The site on this target, a DNA binding, helix-turn-helix domain containing protein from a viral metagenome, poses a mixed chemical problem. Greasy and aromatic side chains lie beside acids, bases and neutral polar groups, so a binder has to bury nonpolar surface while matching charges that change sign over short distances. The binder here is a nanobody, a single antibody domain that reaches its target mainly through three loops, CDR1, CDR2 and CDR3. Everything said below about structure or binding comes from a model's prediction; nothing has been measured at the bench.

Target sequence: MQTVKYDTSETGWRTILKDYAADLLEKFILEWRLEGKTFEMNSGEAFRYESKQLEEQDRTISRASIIFALNDMVDMGLLAYRDKTGKGGHHRVYSLAMTPLQLEVYVVTNILQRVRDTWPDVYQKVVEVVQ

Starting nanobody: QVQLVESGGGLVQAGGSLRLSCTASGRTSDIFNMAWFRQAPGKEREFLATVLLDLGFTYYMDSVKGRFTISRDKGKNTVYLQMDSLKPEDTAVYYCTAMRRGFGKYDYWGQGTQVTVSS

The predicted pose of the binder on its target:
Amino acid sequence: MQTVKYDTSETGWRTILKDYAADLLEKFILEWRLEGKTFEMNSGEAFRYESKQLEEQDRTISRASIIFALNDMVDMGLLAYRDKTGKGGHHRVYSLAMTPLQLEVYVVTNILQRVRDTWPDVYQKVVEVVQ
Amino acid sequence: QVQLVESGGGLVQAGGSLRLSCTASGRTSDIFNMAWFRQAPGKEREFLATVLLDLGFTYYMDSVKGRFTISRDKGKNTVYLQMDSLKPEDTAVYYCTAMRRGFGKYDYWGQGTQVTVSS
């Protein structure tokens, strides 16, 4: 079983995601805020978006890597998808599985609970002080 | 390890209600959140709703928002999905799943329970 590593040398979503996955998640979040509601992308749209971002860094990425990143984020509970039937057959359309605020709560609570599990007595004393 | 067992599926008429239960056993203190998915014949599994157990915060996909309610009892061993205003398109196998703390993935899955909504 694999766990997500928290990279304290990074900020934002890169603390728990590879850079191209973080870029994609940040795109979903930005569009949620602009559109005020559900924003969706299929893997082709995600691939075109991230390829353009990486091109400015003289980097490339495969479509397979983008699909893996999207599905990894589904497995993490950050994204969801639905089936869409259209030209070219059946494909996935991805969207956020939480509001942007809820995603932040997800990260903070996961970190705090790891601290609580590591030092339960200290955690309890700190909680008592801040009441 | 965590084991999940769903119950409460069955046959119901359109407009009706059904409540699904998911009972967790084993190392349940490691669970960060639980979720419900469903899978209709010929379709992939579809995320429906989630609850973060310590804060009680919930999220619903648009297709079920306002009709389905996810909740957890005080013991935190059982999660419910209350399904109201059921439609024939809600016919599916419903799965309960759980994610461990530490930015895990949905690694624990129940066997599924069949829900059939007739017109």

Numbering runs sequentially along each chain. In the starting model, CDR3 does much of the work: binder Phe103 sits among target Val4, Ile16, Tyr106, Val107, Asn110 and Ile111, while binder Arg101 and Lys105 form salt bridges with target Asp117 and Asp72. Binder Phe32 in CDR1 covers target Tyr106, Thr109, Asn110 and Gln113. CDR2 and the neighboring framework reach target Ala80, Ala97 and Gln102. Substitutions are tried in sets, each on the best design so far, the incumbent.

Trial 1 combines F32S in CDR1, Y59S in CDR2, and R101K and K105Y in CDR3. The set is predicted to strengthen binding by a large margin and becomes the incumbent. Ser32 gives up the aromatic contacts of Phe32 for a hydrogen bond to target Asn110, and Ser59 trades most of the packing of Tyr59 for a hydrogen bond to the backbone of target Ala97. Lys101 keeps the salt bridge with target Asp117, though it lies near the like charge of Arg116. At position 105, the salt bridge of Lys105 with target Asp72 gives way to a tyrosine that hydrogen-bonds to Asp72 and spreads over Gln2, Thr3, Val4, Asp75 and Met76. That broader aromatic contact may contribute to the gain, but the four changes are not separated.

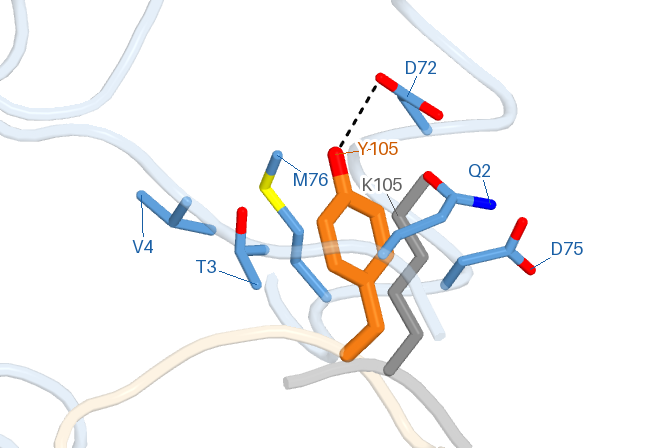
K105Y in the binder, with the old side chain in gray, the new one in orange and target residues Gln2, Thr3, Val4, Asp72, Asp75 and Met76 in blue. Dashes in these pictures mark polar contacts in a single prediction; only those that persist from model to model count as bonds in the text.

Trial 2 pairs I31L and S32F in CDR1 with D54E in CDR2. Together they are predicted to be advantageous, and the result is the new incumbent. Phe32 recovers the packing on target Tyr106, Thr109, Asn110 and Gln113 in place of the single hydrogen bond of Ser32. Glu54 loses the hydrogen bond that Asp54 made to target Gln113 but packs against that residue, and it keeps the salt bridge with target Arg116. Neither Ile31 nor Leu31 has a steady contact with the target. The restored aromatic surface is a likely contributor, although the set does not isolate it.

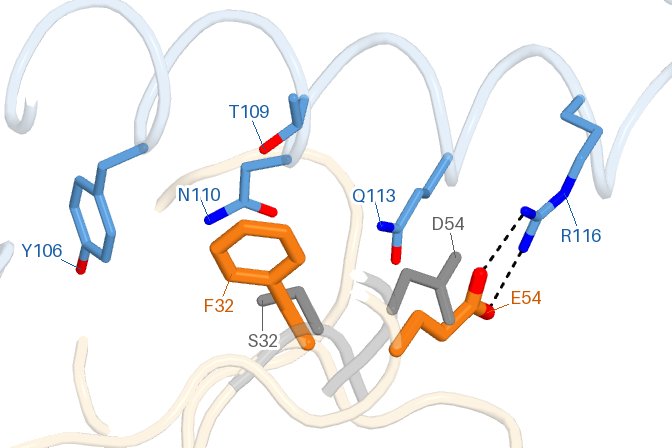
S32F and D54E in the binder, with target residues Tyr106, Thr109, Asn110, Gln113 and Arg116.

Trial 3 brings F32I in CDR1, T58Y in CDR2 and Y106A in CDR3. This set is predicted to weaken binding severely, so the incumbent stands. Before the change, Phe32 packs on four target residues, Thr58 lies at the edge of target Gln102, and Tyr106 packs on target Gly77 while its backbone bonds with that of Asp75. Afterwards the model cannot place the complex with confidence, and no new contacts can be read. Isoleucine lacks the flat aromatic face of phenylalanine, which may be part of the loss.

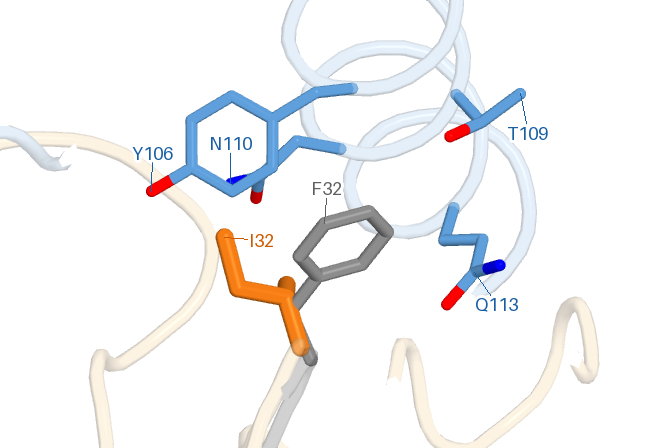
F32I in the binder, laid onto the incumbent's pose, with target residues Tyr106, Thr109, Asn110 and Gln113.

Trial 4 tests S59T in CDR2 with F103Y in CDR3. The pair is predicted to be tolerated, with binding essentially unchanged, and the incumbent is kept. Thr59 exchanges the hydrogen bond to the backbone of target Ala97 for one to Gln102, and it touches Met98. The shift at 103 is larger: Phe103 packs on target Val4, Ile16, Met76, Leu78, Tyr106, Val107 and Asn110, whereas Tyr103 packs on Thr3 and forms a backbone-to-backbone hydrogen bond with Val4. The contacts do not explain why so large a rearrangement costs so little.

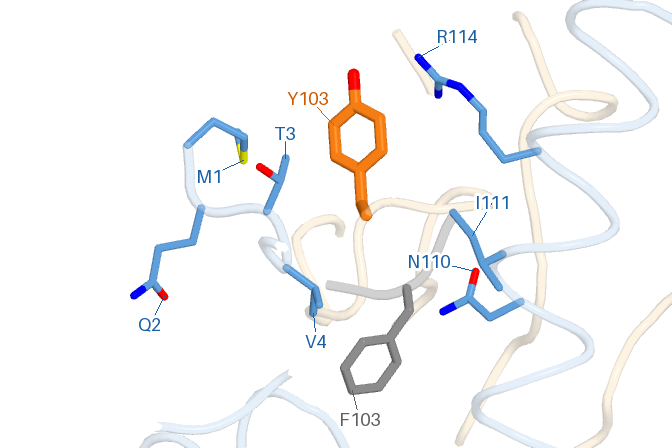
F103Y in the binder, with target residues Met1, Gln2, Thr3, Val4, Asn110, Ile111 and Arg114.

Trial 5 places two tyrosines side by side in CDR3, K101Y and G102Y. The pair is predicted to be strongly damaging, and the incumbent remains. Lys101 packs on target Gln113 and Arg114 and forms the salt bridge with Asp117; Gly102 bonds through its backbone to target Asn110. With both tyrosines in place, the predicted pose is no longer reliable. An uncharged tyrosine at 101 cannot replace the salt bridge, which is one plausible cause, though the bulk added at 102 may matter as much.

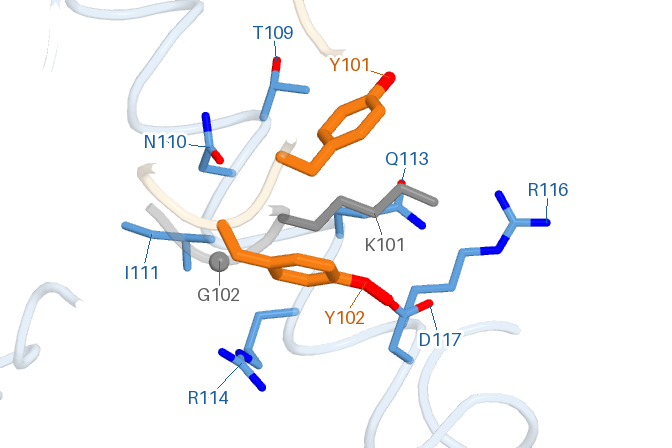
K101Y and G102Y in the binder, with target residues Thr109, Asn110, Ile111, Gln113, Arg114, Arg116 and Asp117.

Trial 6 joins F32L in CDR1, S59V in CDR2 and Y105D in CDR3. The combination is predicted to weaken binding greatly, leaving the incumbent in place. Phe32 and Ser59 hold the contacts already described, and Tyr105 spans target Gln2 to Val4 as well as Asp72, Asp75 and Met76. No trustworthy arrangement emerges for the variant. Aspartate at 105 would put a negative charge beside two target aspartates, a probable source of repulsion.

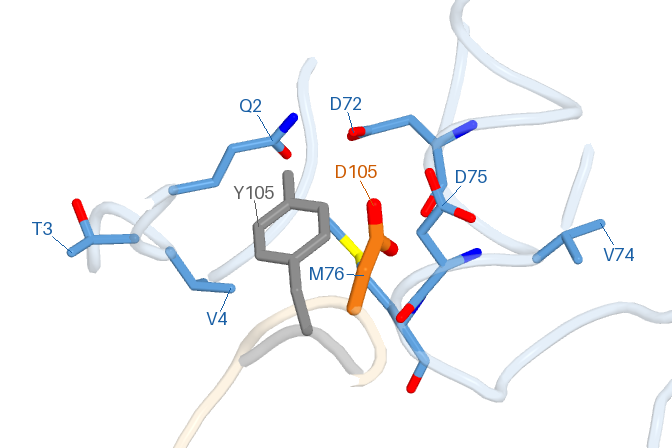
Y105D in the binder, laid onto the incumbent's pose, with target residues Gln2, Thr3, Val4, Asp72, Val74, Asp75 and Met76.

Trial 7 consists of N33Y in CDR1, E54Q in CDR2 and R100N in CDR3. Its predicted effect is strongly damaging, so the incumbent carries on. Asn33 only grazes target Tyr106, Glu54 packs on Gln113 and pairs with Arg116, and Arg100 rests on Met1. The model offers no dependable pose for the new side chains. Glutamine is close in size to glutamate but carries no charge, so losing the salt bridge with Arg116 may contribute.

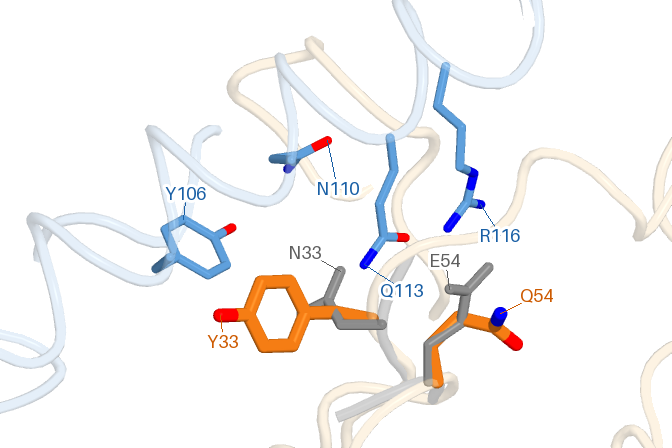
N33Y and E54Q in the binder, laid onto the incumbent's pose, with target residues Tyr106, Asn110, Gln113 and Arg116.

Trial 8 changes three CDR3 residues at once, K101H, F103V and G104D. Binding is predicted to weaken sharply, and the incumbent is unchanged. At stake are the salt bridge of Lys101 with target Asp117, the wide nonpolar contact of Phe103, and Gly104, which sits lightly against target Val4, Asp75 and Met76. Where the new residues settle is uncertain. Valine is much smaller than phenylalanine and probably fills the greasy site less well, but the set does not single it out.

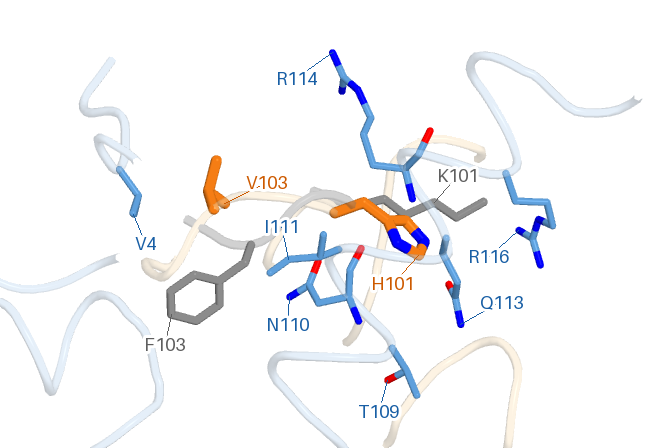
K101H and F103V in the binder, laid onto the incumbent's pose, with target residues Val4, Thr109, Asn110, Ile111, Gln113, Arg114 and Arg116.

Trial 9 couples F57V in CDR2 with R100K and G104I in CDR3. The set is predicted to be strongly damaging; the incumbent holds. Phe57 packs on target Gln102, Arg100 on Met1, and Gly104 lies close to Val4, Asp75 and Met76 without much contact. The variant's interface cannot be modelled confidently. Isoleucine adds considerable bulk where glycine has no side chain, so crowding at 104 is a reasonable suspicion.

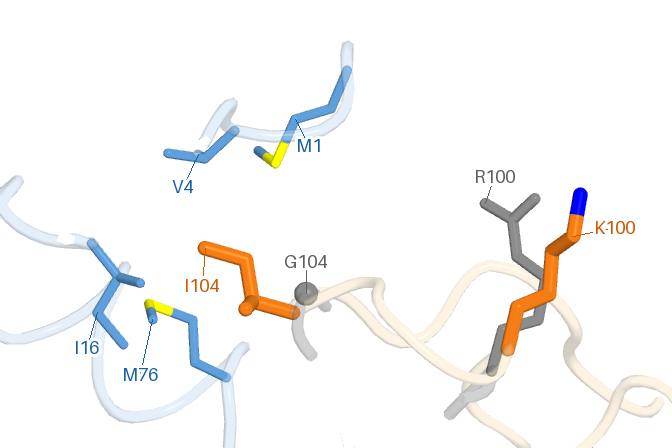
R100K and G104I in the binder, with target residues Met1, Val4, Ile16 and Met76.

Trial 10 alters CDR3 through G102L, F103H and Y106N. These changes are predicted to weaken binding by a wide margin, and the incumbent survives. They touch the glycine whose backbone bonds to target Asn110, the phenylalanine buried among nonpolar target residues, and the tyrosine that packs on target Gly77. The model finds no convincing placement for the trio. Histidine is more polar than phenylalanine, and that may suit the greasy surroundings of position 103 poorly.

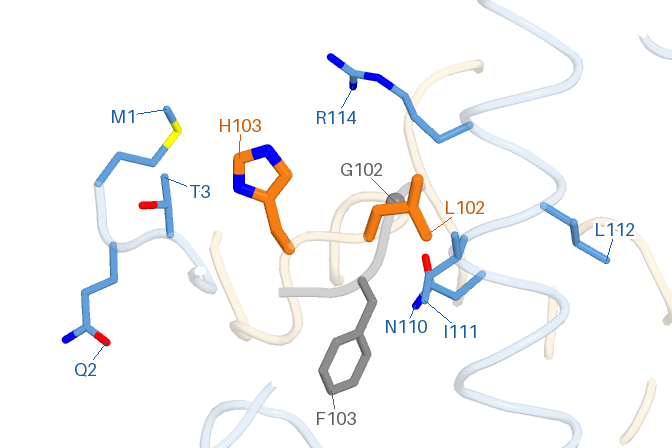
G102L and F103H in the binder, laid onto the incumbent's pose, with target residues Met1, Gln2, Thr3, Asn110, Ile111, Leu112 and Arg114.

Trial 11 is a pair, F32S in CDR1 and K101V in CDR3. It is predicted to be strongly damaging, and the incumbent stays. Phe32 covers target Tyr106, Thr109, Asn110 and Gln113, and Lys101 pairs with Asp117; the variant's own contacts cannot be trusted. Ser32 also occurs in the improved set of trial 1, where Lys101 is present. Valine has no charge to offer Asp117, which is a likely part of the loss here.

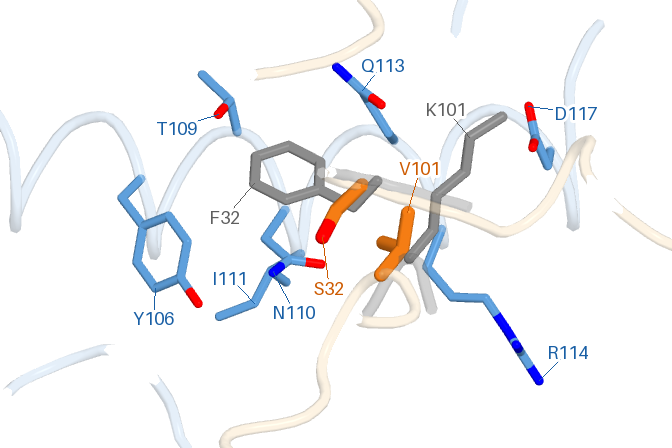
F32S and K101V in the binder, laid onto the incumbent's pose, with target residues Tyr106, Thr109, Asn110, Ile111, Gln113, Arg114 and Asp117.

Trial 12 assembles E54Q and F57Y in CDR2 with K101R and F103Y in CDR3. The group is predicted to weaken binding heavily, so the incumbent is retained. Arg101 keeps the positive charge of lysine, and F103Y is tolerated alongside S59T in trial 4, so neither is an obvious culprit. E54Q again removes the charge that pairs with target Arg116, which may matter, but the pose is too uncertain to show how the four changes combine.

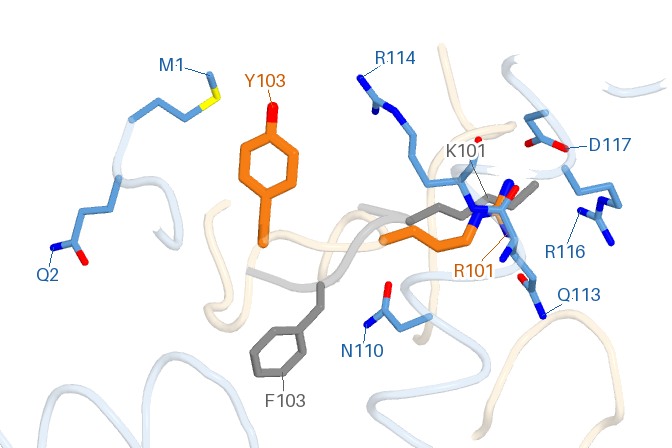
K101R and F103Y in the binder, laid onto the incumbent's pose, with target residues Met1, Gln2, Asn110, Gln113, Arg114, Arg116 and Asp117.

Trial 13 introduces two acids, F57D in CDR2 and R100E in CDR3. The pair is predicted to be advantageous and becomes the incumbent. Phe57 packs on target Gln102, whereas Asp57 has only a marginal contact with Val105. Arg100 packs on target Met1; Glu100 lies loosely near Met1, Asn110 and Arg114. Nearby, the backbones of binder Thr58 and Lys101 gain hydrogen bonds to target Gln102 and Arg114. A negative charge suits the neighborhood of Arg114 better than a positive one, which may favor Glu100, while the contacts do not show what Asp57 contributes.

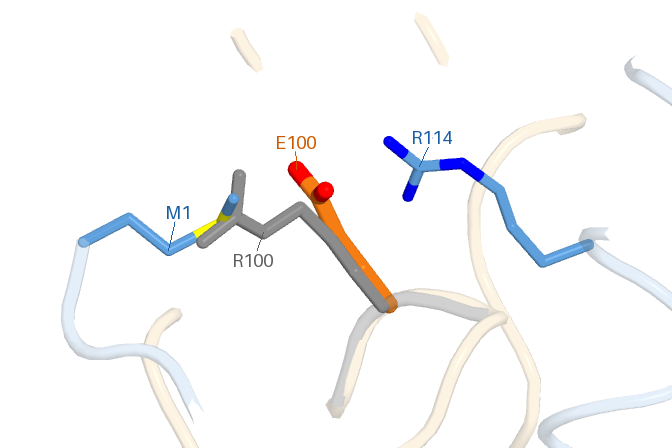
R100E in the binder, with target residues Met1 and Arg114.

Trial 14 spreads four substitutions over the loops: F32P in CDR1, L52A and S59K in CDR2, and D107K in CDR3. They are predicted to be strongly damaging together, and the incumbent is not replaced. Phe32 and Leu52 both pack on target Tyr106, Ser59 bonds to the backbone of Ala97, and Asp107 touches Met1. With all four changed, the binding mode becomes unclear. Proline and alanine offer less nonpolar surface to Tyr106, a plausible contributor among several.

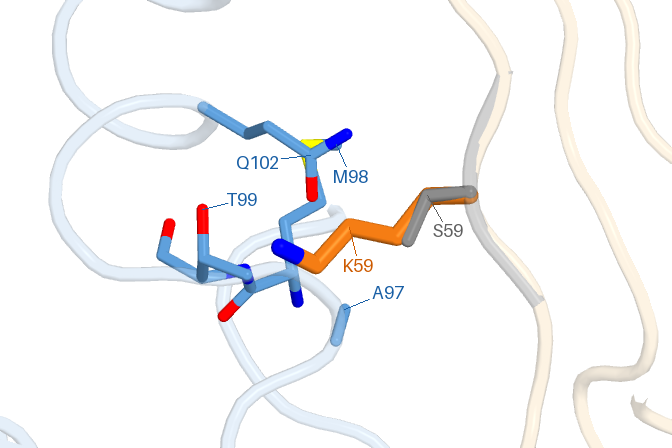
S59K in the binder, laid onto the incumbent's pose, with target residues Ala97, Met98, Thr99 and Gln102.

Trial 15 narrows to two positions, F32A in CDR1 and L52K in CDR2. This pair is predicted to weaken binding markedly, and the incumbent persists. Both original side chains lean on target Tyr106, and Phe32 also reaches Thr109, Asn110 and Gln113. No confident interface replaces them. Alanine is small and lysine is charged, so the nonpolar cover over Tyr106 probably shrinks, though the pair does not say which change costs more.

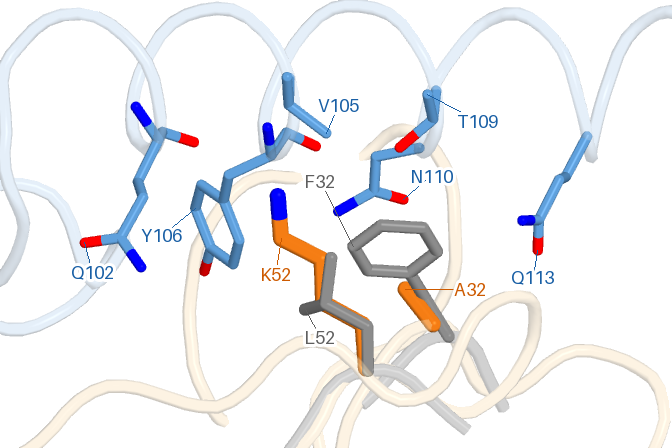
F32A and L52K in the binder, laid onto the incumbent's pose, with target residues Gln102, Val105, Tyr106, Thr109, Asn110 and Gln113.

Trial 16 sets L52F in CDR2 beside F103Y and G104L in CDR3. The outcome is predicted to be strongly damaging, and the incumbent is kept. Leu52 packs on target Tyr106, Phe103 fills its nonpolar site, and Gly104 passes close to Val4, Asp75 and Met76. The variant's pose is unreliable. Since F103Y is tolerated in trial 4, the added bulk at 52 or 104 is the likelier problem, but the two are not separated.

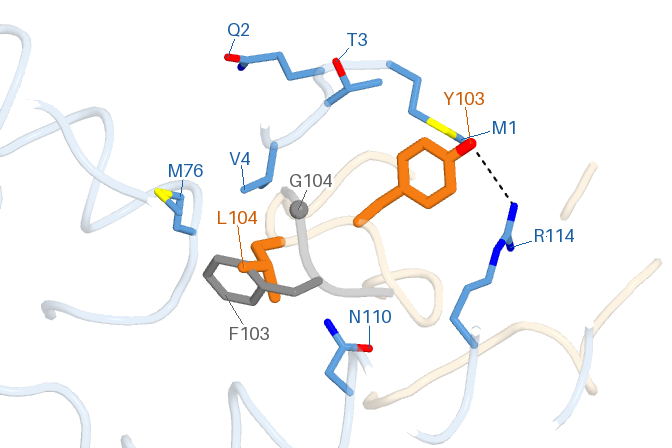
F103Y and G104L in the binder, with target residues Met1, Gln2, Thr3, Val4, Met76, Asn110 and Arg114.

The best design overall is therefore the one from trial 13. It differs from the start by I31L, D54E, F57D, Y59S, R100E, R101K and K105Y, and it is predicted to bind far more strongly than the starting nanobody.

Final design: QVQLVESGGGLVQAGGSLRLSCTASGRTSDLFNMAWFRQAPGKEREFLATVLLELGDTSYMDSVKGRFTISRDKGKNTVYLQMDSLKPEDTAVYYCTAMEKGFGYYDYWGQGTQVTVSS

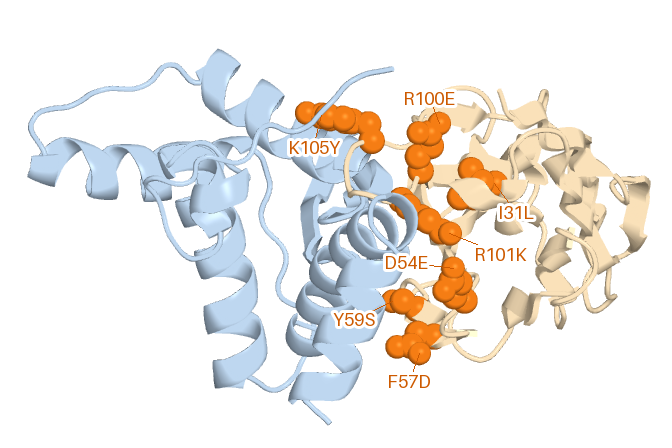
The whole final complex, with the target in pale blue, the binder in pale orange and the side chains that differ from the start as orange spheres.

What this target wants, as far as the predictions go, is a nonpolar core ringed by matched charges. They favor phenylalanine at binder 103, among target Val4, Ile16, Met76, Leu78, Tyr106 and Val107; tyrosine is tolerated there in one setting, while valine and histidine appear only in losing sets. Phenylalanine at 32 and leucine at 52 cover target Tyr106, and every later set that replaces either is damaging, although serine at 32 is compatible with the gain in trial 1. Tyrosine at 105 suits the stretch from target Gln2 to Val4 and the edge of Asp72, where an added acid is best avoided.

Among the charged positions, the predictions favor glutamate at 54 facing target Arg116, lysine at 101 facing Asp117, and glutamate at 100 near Arg114. Neutral replacements at 54 and 101 occur only in losing sets. Glycines 102 and 104 are best left alone, since every set that gives either one a side chain loses. Serine at 59 works through a small polar contact, and threonine is tolerated. Aspartate at 57 belongs to the best design for reasons the contacts leave open. Because most substitutions arrive in company, these are preferences to test one at a time, not settled rules.